# Minibinder substitutions against large ribosomal subunit protein uL6

Target, large ribosomal subunit protein uL6: MSRIGKAPIQIPGAVKVNVKGDTVQIEGPKGKLSQSFHPDMVIELEDGVLTVKRPSDSRDHRSLHGLTRALLNNMVVGVSDGFTRVLLIEGVGYRAEMKGSTLVLNVGYSHPVEFAPPKDVKYEVEDRGKKIIVSGIDKQVVGELAALIRKQRPPEPYKGKGVRYEGEYVRRKAGKAGKV

Starting binder: GETIEELKEELEFSKEQLKFFEELIKKYEKDSNSAGKAILFIAKMMARQYKRAVREYEEELERRRKEKEEEKQ

This is the structural model for those sequences.
Amino acid sequence: MSRIGKAPIQIPGAVKVNVKGDTVQIEGPKGKLSQSFHPDMVIELEDGVLTVKRPSDSRDHRSLHGLTRALLNNMVVGVSDGFTRVLLIEGVGYRAEMKGSTLVLNVGYSHPVEFAPPKDVKYEVEDRGKKIIVSGIDKQVVGELAALIRKQRPPEPYKGKGVRYEGEYVRRKAGKAGKV
Amino acid sequence: GETIEELKEELEFSKEQLKFFEELIKKYEKDSNSAGKAILFIAKMMARQYKRAVREYEEELERRRKEKEEEKQ
Repeated sequence: MSRIGKAPIQIPGAVKVNVKGDTVQIEGPKGKLSQSFHPDMVIELEDGVLTVKRPSDSRDHRSLHGLTRALLNNMVVGVSDGFTRVLLIEGVGYRAEMKGSTLVLNVGYSHPVEFAPPKDVKYEVEDRGKKIIVSGIDKQVVGELAALIRKQRPPEPYKGKGVRYEGEYVRRKAGKAGKV
Repeated sequence: GETIEELKEELEFSKEQLKFFEELIKKYEKDSNSAGKAILFIAKMMARQYKRAVREYEEELERRRKEKEEEKQ
């Protein structure tokens, strides 16, 4: 059926799924997530397989169908494997450290900036304080936390000093006149 | 080592951050899903930190203003 466009979501043996109307609860080794979805989307669990069906091939239903599948897949992956974002710190004197479970940033302000972990989130610091690992079961939370951490001192364009995503391209300005 | 100008820059940044997190609190305060609750938790924590930072920077700048006035006498 064209209304089941992408492959169904296989549920790992350690993951439990409960579908009640348009609300789905998913529990796994790393935690539990619950979310409600657009009521037009039909979500079914059979034989360890989670599927999403749309009522029509309208543009809106195709978009909602894809979004719903993606969000459900993220929930399954999140409670089983988890999600991770990595941040890198550049700059002399800039570093992160752990204070118990709390992430502490020293990025040039007169005071440290502290991030206590919300539920189901973990921070790790490596590379002598130059590498931050943000892990959690909710992809949105991990992504938004990583963005908030970077925002405290984004990379500056001359030396790249600051907090950036691993793999992020940082545009550098020339130190001398090279402008037209 | 902070100069008065550096303290003023940090104060302004802290005020901008406080405003940002207060708006984030407002955005997520009625959100019932787990992601929204986690973000609200962080936003409240960050707002408290920056509110304290704003207060401390304002107090330090006032202290330095008084010291400068006393040195003129």

All structures and binding changes here come from a model's predictions for each variant, and none is measured.

## 1. I39L

The binder with I39L is predicted to outbind the starting design. On the binder's second helix, Ile39 rests against target Glu144. Leu39 also reaches target Val141, and binder Tyr28 gains a hydrogen bond to Glu144. Branching farther from the backbone probably helps leucine cover this helical surface. This variant becomes the current lead.

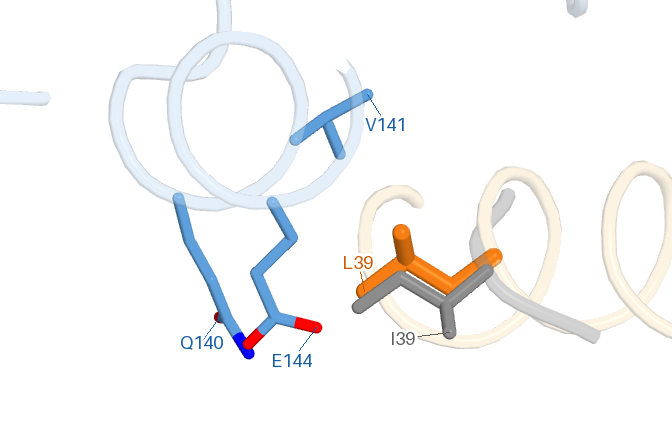
I39L beside target Gln140, Val141 and Glu144, with the old side chain gray, the new one orange and target residues blue. Throughout, dashed lines are the polar contacts of just the one model drawn; the text counts only contacts that most of the models share.

## 2. F20W

With F20W, the modelled binder holds the target far more loosely than the current lead. Like Phe20, on the first helix, Trp20 lies against target Leu148 and Lys151, but binder Ala53 loses target His111. The larger ring may shift the binder, though the contacts hardly explain so large a drop.

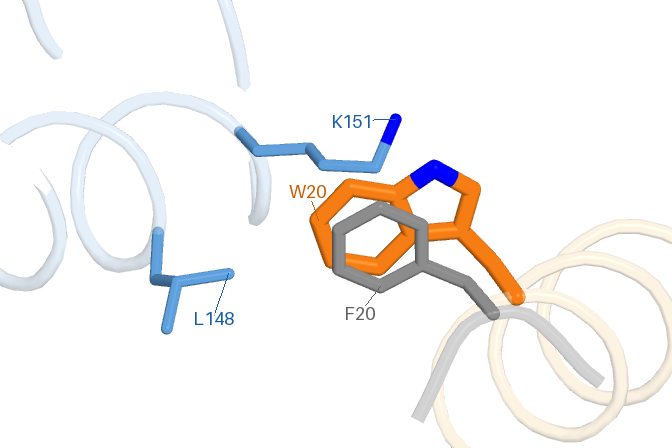
F20W with target Leu148 and Lys151.

## 3. M45V

M45V is a predicted improvement on the current lead. Met45, on the second helix, touches target Phe115 and Ala116, while Val45 keeps only Ala116. Binder Ile42 meanwhile trades target Pro118 for Phe115, suggesting that the shorter side chain lets its neighbour settle against the ring. M45V is carried forward.

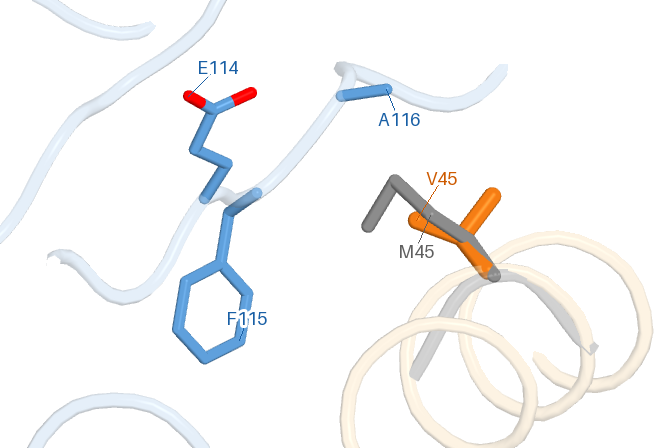
M45V with target Glu114, Phe115 and Ala116.

## 4. A38M

According to the structural model, A38M sharply decreases binding. Ala38, early in the second helix, fits against target Pro118 and Val141. With methionine, the model cannot place the binder reliably, perhaps because this gap admits only a small side chain.

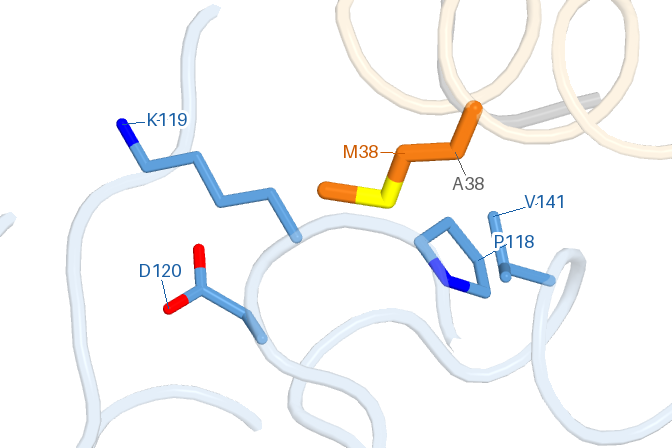
A38M among target Pro118, Lys119, Asp120 and Val141.

## 5. L39A

Against the current lead, L39A likely loses heavily on predicted binding. Leu39 now spans target Gln140, Val141 and Glu144, whereas the alanine variant has no dependable modelled position. A methyl group is presumably too short to supply the packing that isoleucine and leucine offer.

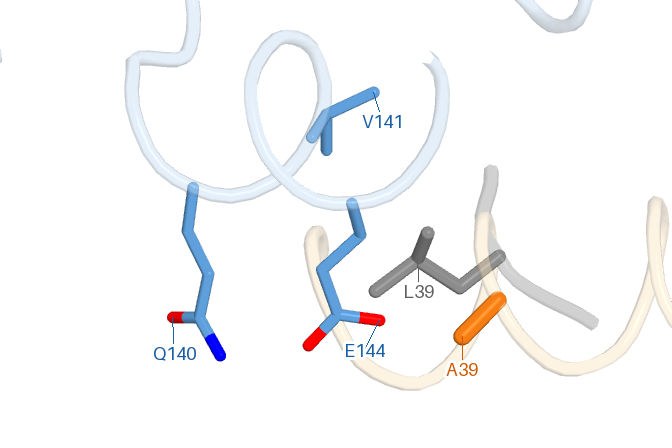
L39A with target Gln140, Val141 and Glu144.

## 6. E2D

E2D appears to have little effect on predicted binding. Glu2, near the binder's N-terminus, hydrogen-bonds to target Ser110, while the shorter Asp2 makes no lasting contact. That peripheral bond seems dispensable, and the current lead stays.

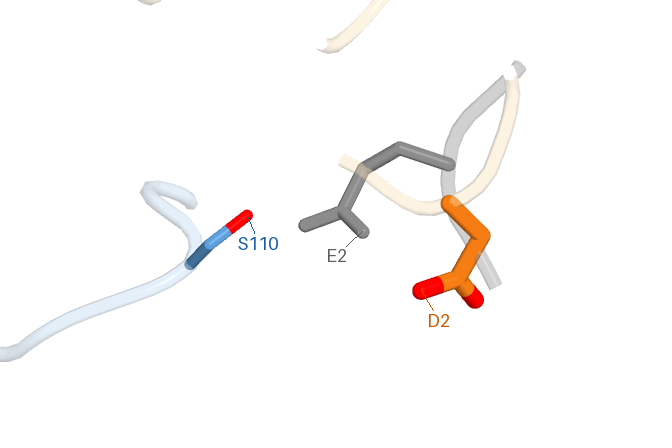
E2D near target Ser110.

## 7. E10P

The binder with E10P roughly matches the current lead in predicted binding. Glu10, on the first helix, lies against target Tyr109 and hydrogen-bonds to the backbone and side chain of Ser110. Pro10 keeps none of this and would ordinarily strain a helix, so the contacts leave the tie unexplained. Glu10 stays.

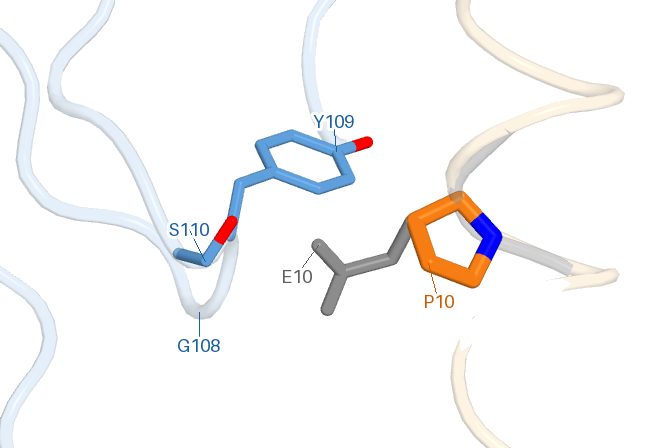
E10P beside target Gly108, Tyr109 and Ser110.

## 8. M46V

Next is M46V, and the result is a much looser predicted binder than the current lead. On the second helix, both Met46 and Val46 touch target Phe115, but binder Leu39 loses target Gln140. Short, branched valine may fill this space less well than flexible methionine, although the contacts show little of that.

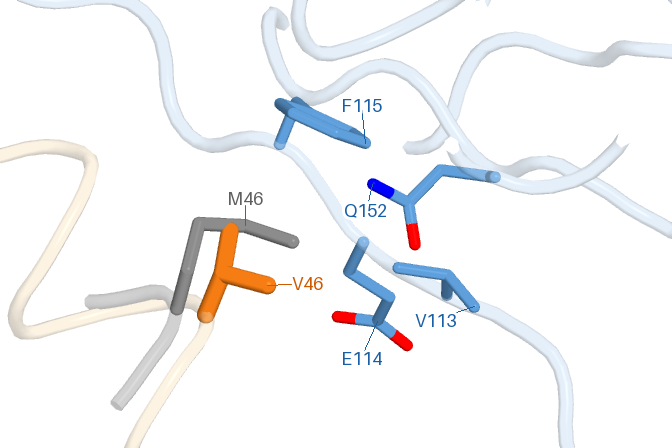
M46V with target Val113, Glu114, Phe115 and Gln152.

## 9. Q49N

For Q49N, the prediction is a regression from the current lead. Gln49, on the second helix, lies along target Glu114 and hydrogen-bonds to its backbone. Asn49 only grazes Glu114, and binder Val45 loses target Ala116. Being one carbon shorter probably leaves the amide out of reach of the strand.

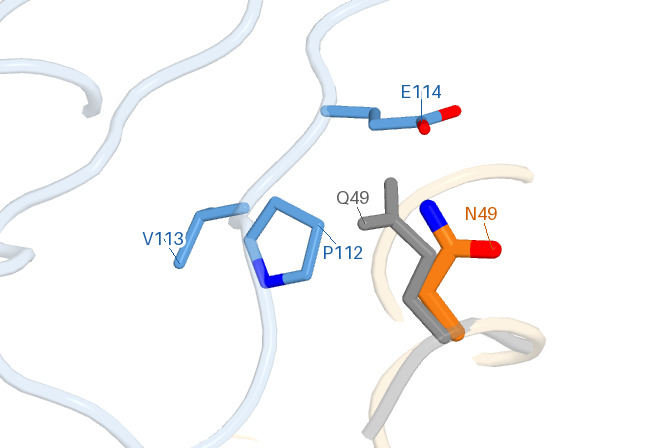
Q49N beside target Pro112, Val113 and Glu114.

## 10. F41K

In the structural model, F41K greatly decreases binding. Phe41, on the second helix, covers target Ala116, Pro117 and Pro118, while the lysine variant yields no trustworthy complex. Proline rings stack well with aromatic faces, and a flexible, charged chain is likely a poor replacement.

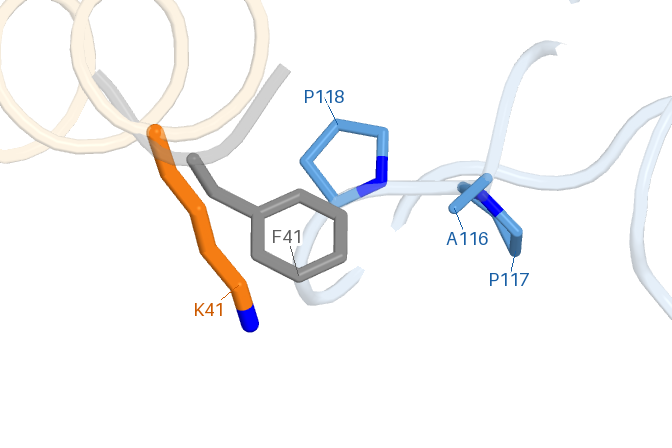
F41K with target Ala116, Pro117 and Pro118.

## 11. F41W

F41W likely loses to the current lead by a wide margin in predicted binding. Trp41 covers the same target residues as Phe41, and binder Glu10 gains packing against target Ser110. However, binder Ala38, Ile42 and Val45 lose target Pro118, Phe115 and Ala116, respectively. The bigger ring may prop the helix away.

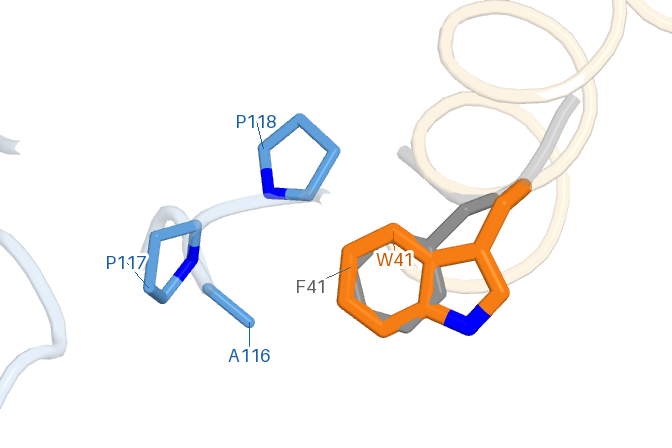
F41W against target Ala116, Pro117 and Pro118.

## 12. I42L

I42L appears to impair predicted binding severely. Binder Ile42 bridges target Phe115 and Leu145, but Leu42 retains only Leu145. Although binder Glu10 gains packing against target Ser110, binder Ala38 loses target Pro118, and binder Leu39 loses target Gln140 and Val141. The isomers are equal in size, so shape seems decisive.

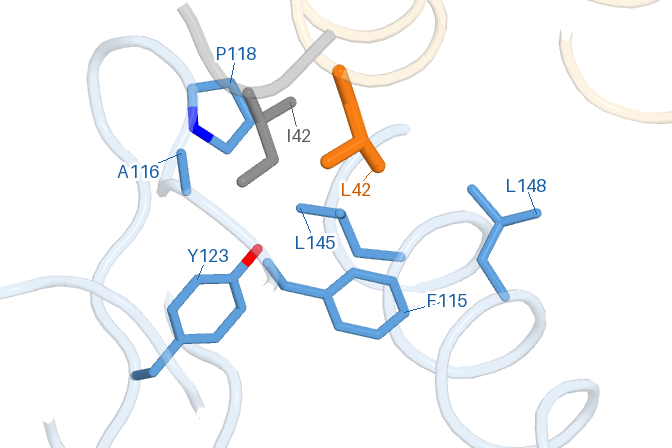
I42L among target Phe115, Ala116, Pro118, Tyr123, Leu145 and Leu148.

## 13. F41Y

The binder with F41Y is predicted to underperform the current lead by far. Tyrosine adds just a hydroxyl to the ring covering target Ala116 through Pro118, yet the binder's placement becomes uncertain. Taken with lysine and tryptophan, this suggests the site tolerates neither added polarity nor added bulk.

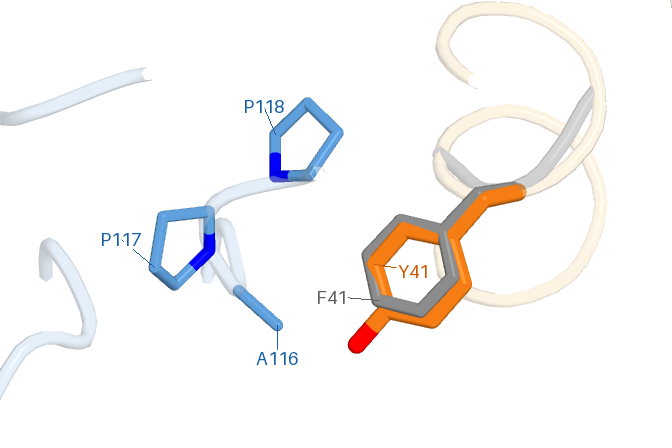
F41Y beside target Ala116, Pro117 and Pro118.

## 14. F13R

With F13R, the modelled binder grips the target more tightly than the current lead. Phe13, on the first helix, touches target Tyr109 and Gln152, while Arg13 keeps only Tyr109. Arginine can lie against an aromatic ring with its charge exposed to water, which may suit this spot, but no new contact explains the gain. F13R is carried forward.

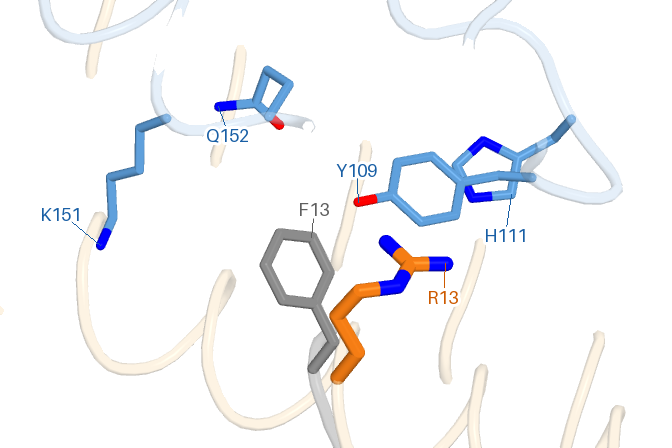
F13R with target Tyr109, His111, Lys151 and Gln152.

## 15. I4T

I4T brings essentially no change in predicted binding. At the start of the binder's first helix, neither Ile4 nor Thr4 steadily contacts the target, which probably explains the tolerance. The current lead is unchanged.

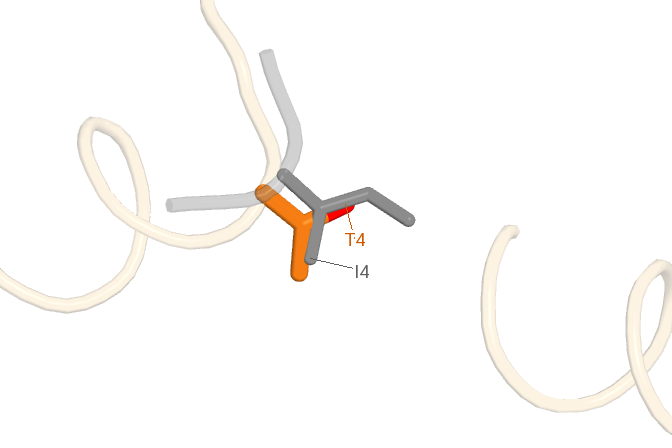
I4T, with no target residue close enough to draw.

## 16. N33S

According to the model, N33S leaves binding about the same. Asn33, in the loop between the binder's helices, has no persistent target partner, and Ser33 merely brushes target Ser34. This small polar swap seems too peripheral to matter and is not kept.

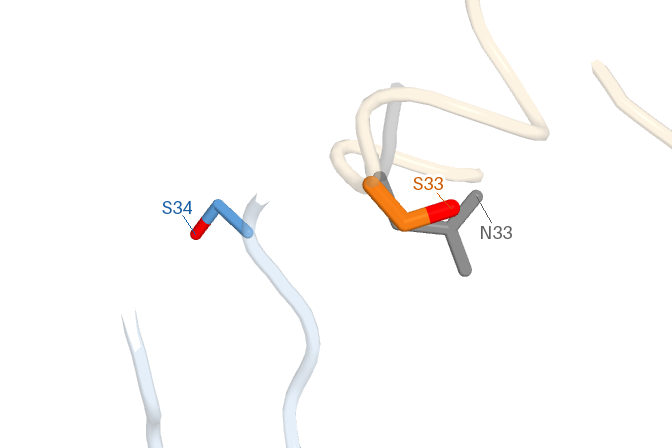
N33S near target Ser34.

## 17. E10K

Against the current lead, E10K likely loses on predicted binding. Lys10 gives up Glu10's hydrogen bonds to target Ser110 and only skims target Gly108 through Ser110. Binder Phe41, Val45 and Tyr57 also lose packing against target Pro117, Ala116 and His111, respectively. Proline shed those hydrogen bonds without evident cost, so lysine's length or charge, now a turn from binder Arg13, is the likelier cause.

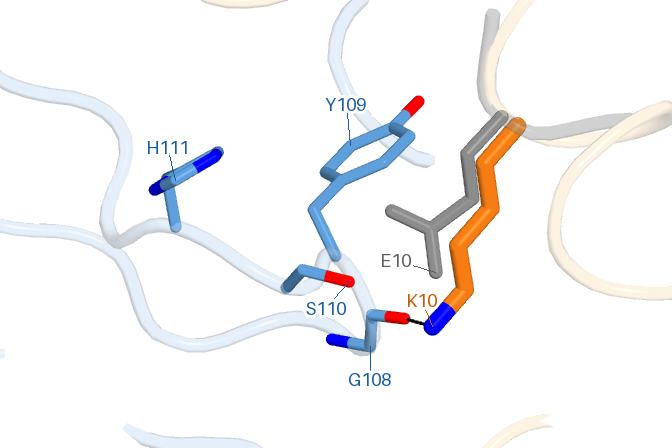
E10K beside target Gly108, Tyr109, Ser110 and His111.

## 18. F21I

F21I appears to weaken predicted binding greatly. Phe21, on the first helix, presses against target Leu148, which Ile21 scarcely reaches. Binder Phe20 loses Leu148 too, binder Phe41 loses target Ala116, and binder Glu10 loses a hydrogen bond to target Ser110. Binder Arg13 also nears the like-charged target Arg153. Binder Leu39 and Ile42 gain target Leu145 and Pro118, respectively, suggesting that the binder shifts unfavorably without the ring.

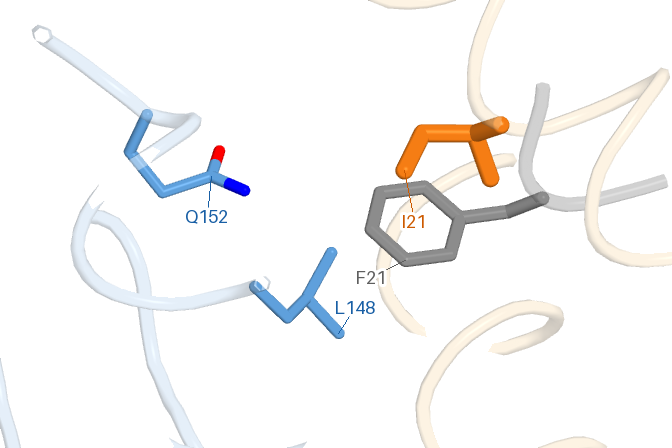
F21I with target Leu148 and Gln152.

## Final design and what uL6 favors

The best design is I39L+M45V+F13R. Its interface is modelled with confidence, and it is predicted to bind far better than the starting design.

Final binder: GETIEELKEELERSKEQLKFFEELIKKYEKDSNSAGKALLFIAKVMARQYKRAVREYEEELERRRKEKEEEKQ

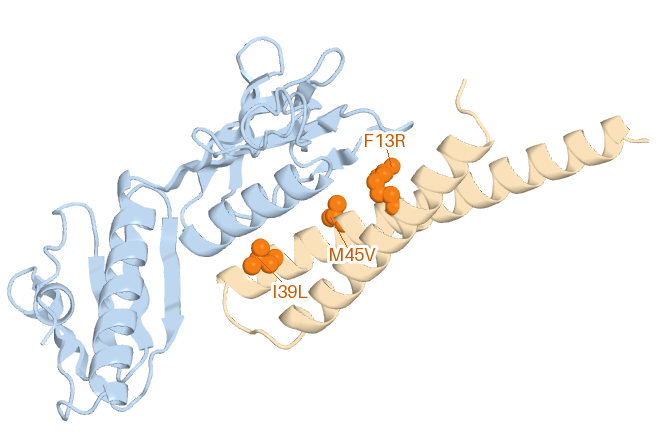
The final complex, with the target pale blue, the binder pale orange and side chains that differ from the start as orange spheres.

The predictions favor a closely fitted nonpolar face on the binder's second helix. It needs a small Ala38 against target Val141, Leu39 across target Gln140, Val141 and Glu144, and Phe41 over target Ala116 through Pro118. Branched Ile42 suits the space between target Phe115 and Leu145, with compact Val45 at target Ala116 and longer Met46 at Phe115. On the first helix, Phe20 and Phe21 are preferred against target Leu148.

Among polar residues, the model favors binder Gln49, long enough to reach the backbone of target Glu114, and binder Arg13 beside target Tyr109. Binder Tyr50 and Tyr57 hydrogen-bond to target Gln152 and Ser110, but their importance is untested. Binder positions 2, 4 and 33 tolerate the substitutions tried, and position 10 accepts glutamate or proline but fares worse with lysine.

The predictions argue against extra bulk at binder positions 20, 38 and 41, polar groups at 41, and shorter side chains at 21, 39, 46 and 49. Even an isomer swap needs caution: isoleucine to leucine improves predicted binding at 39 and greatly reduces it at 42.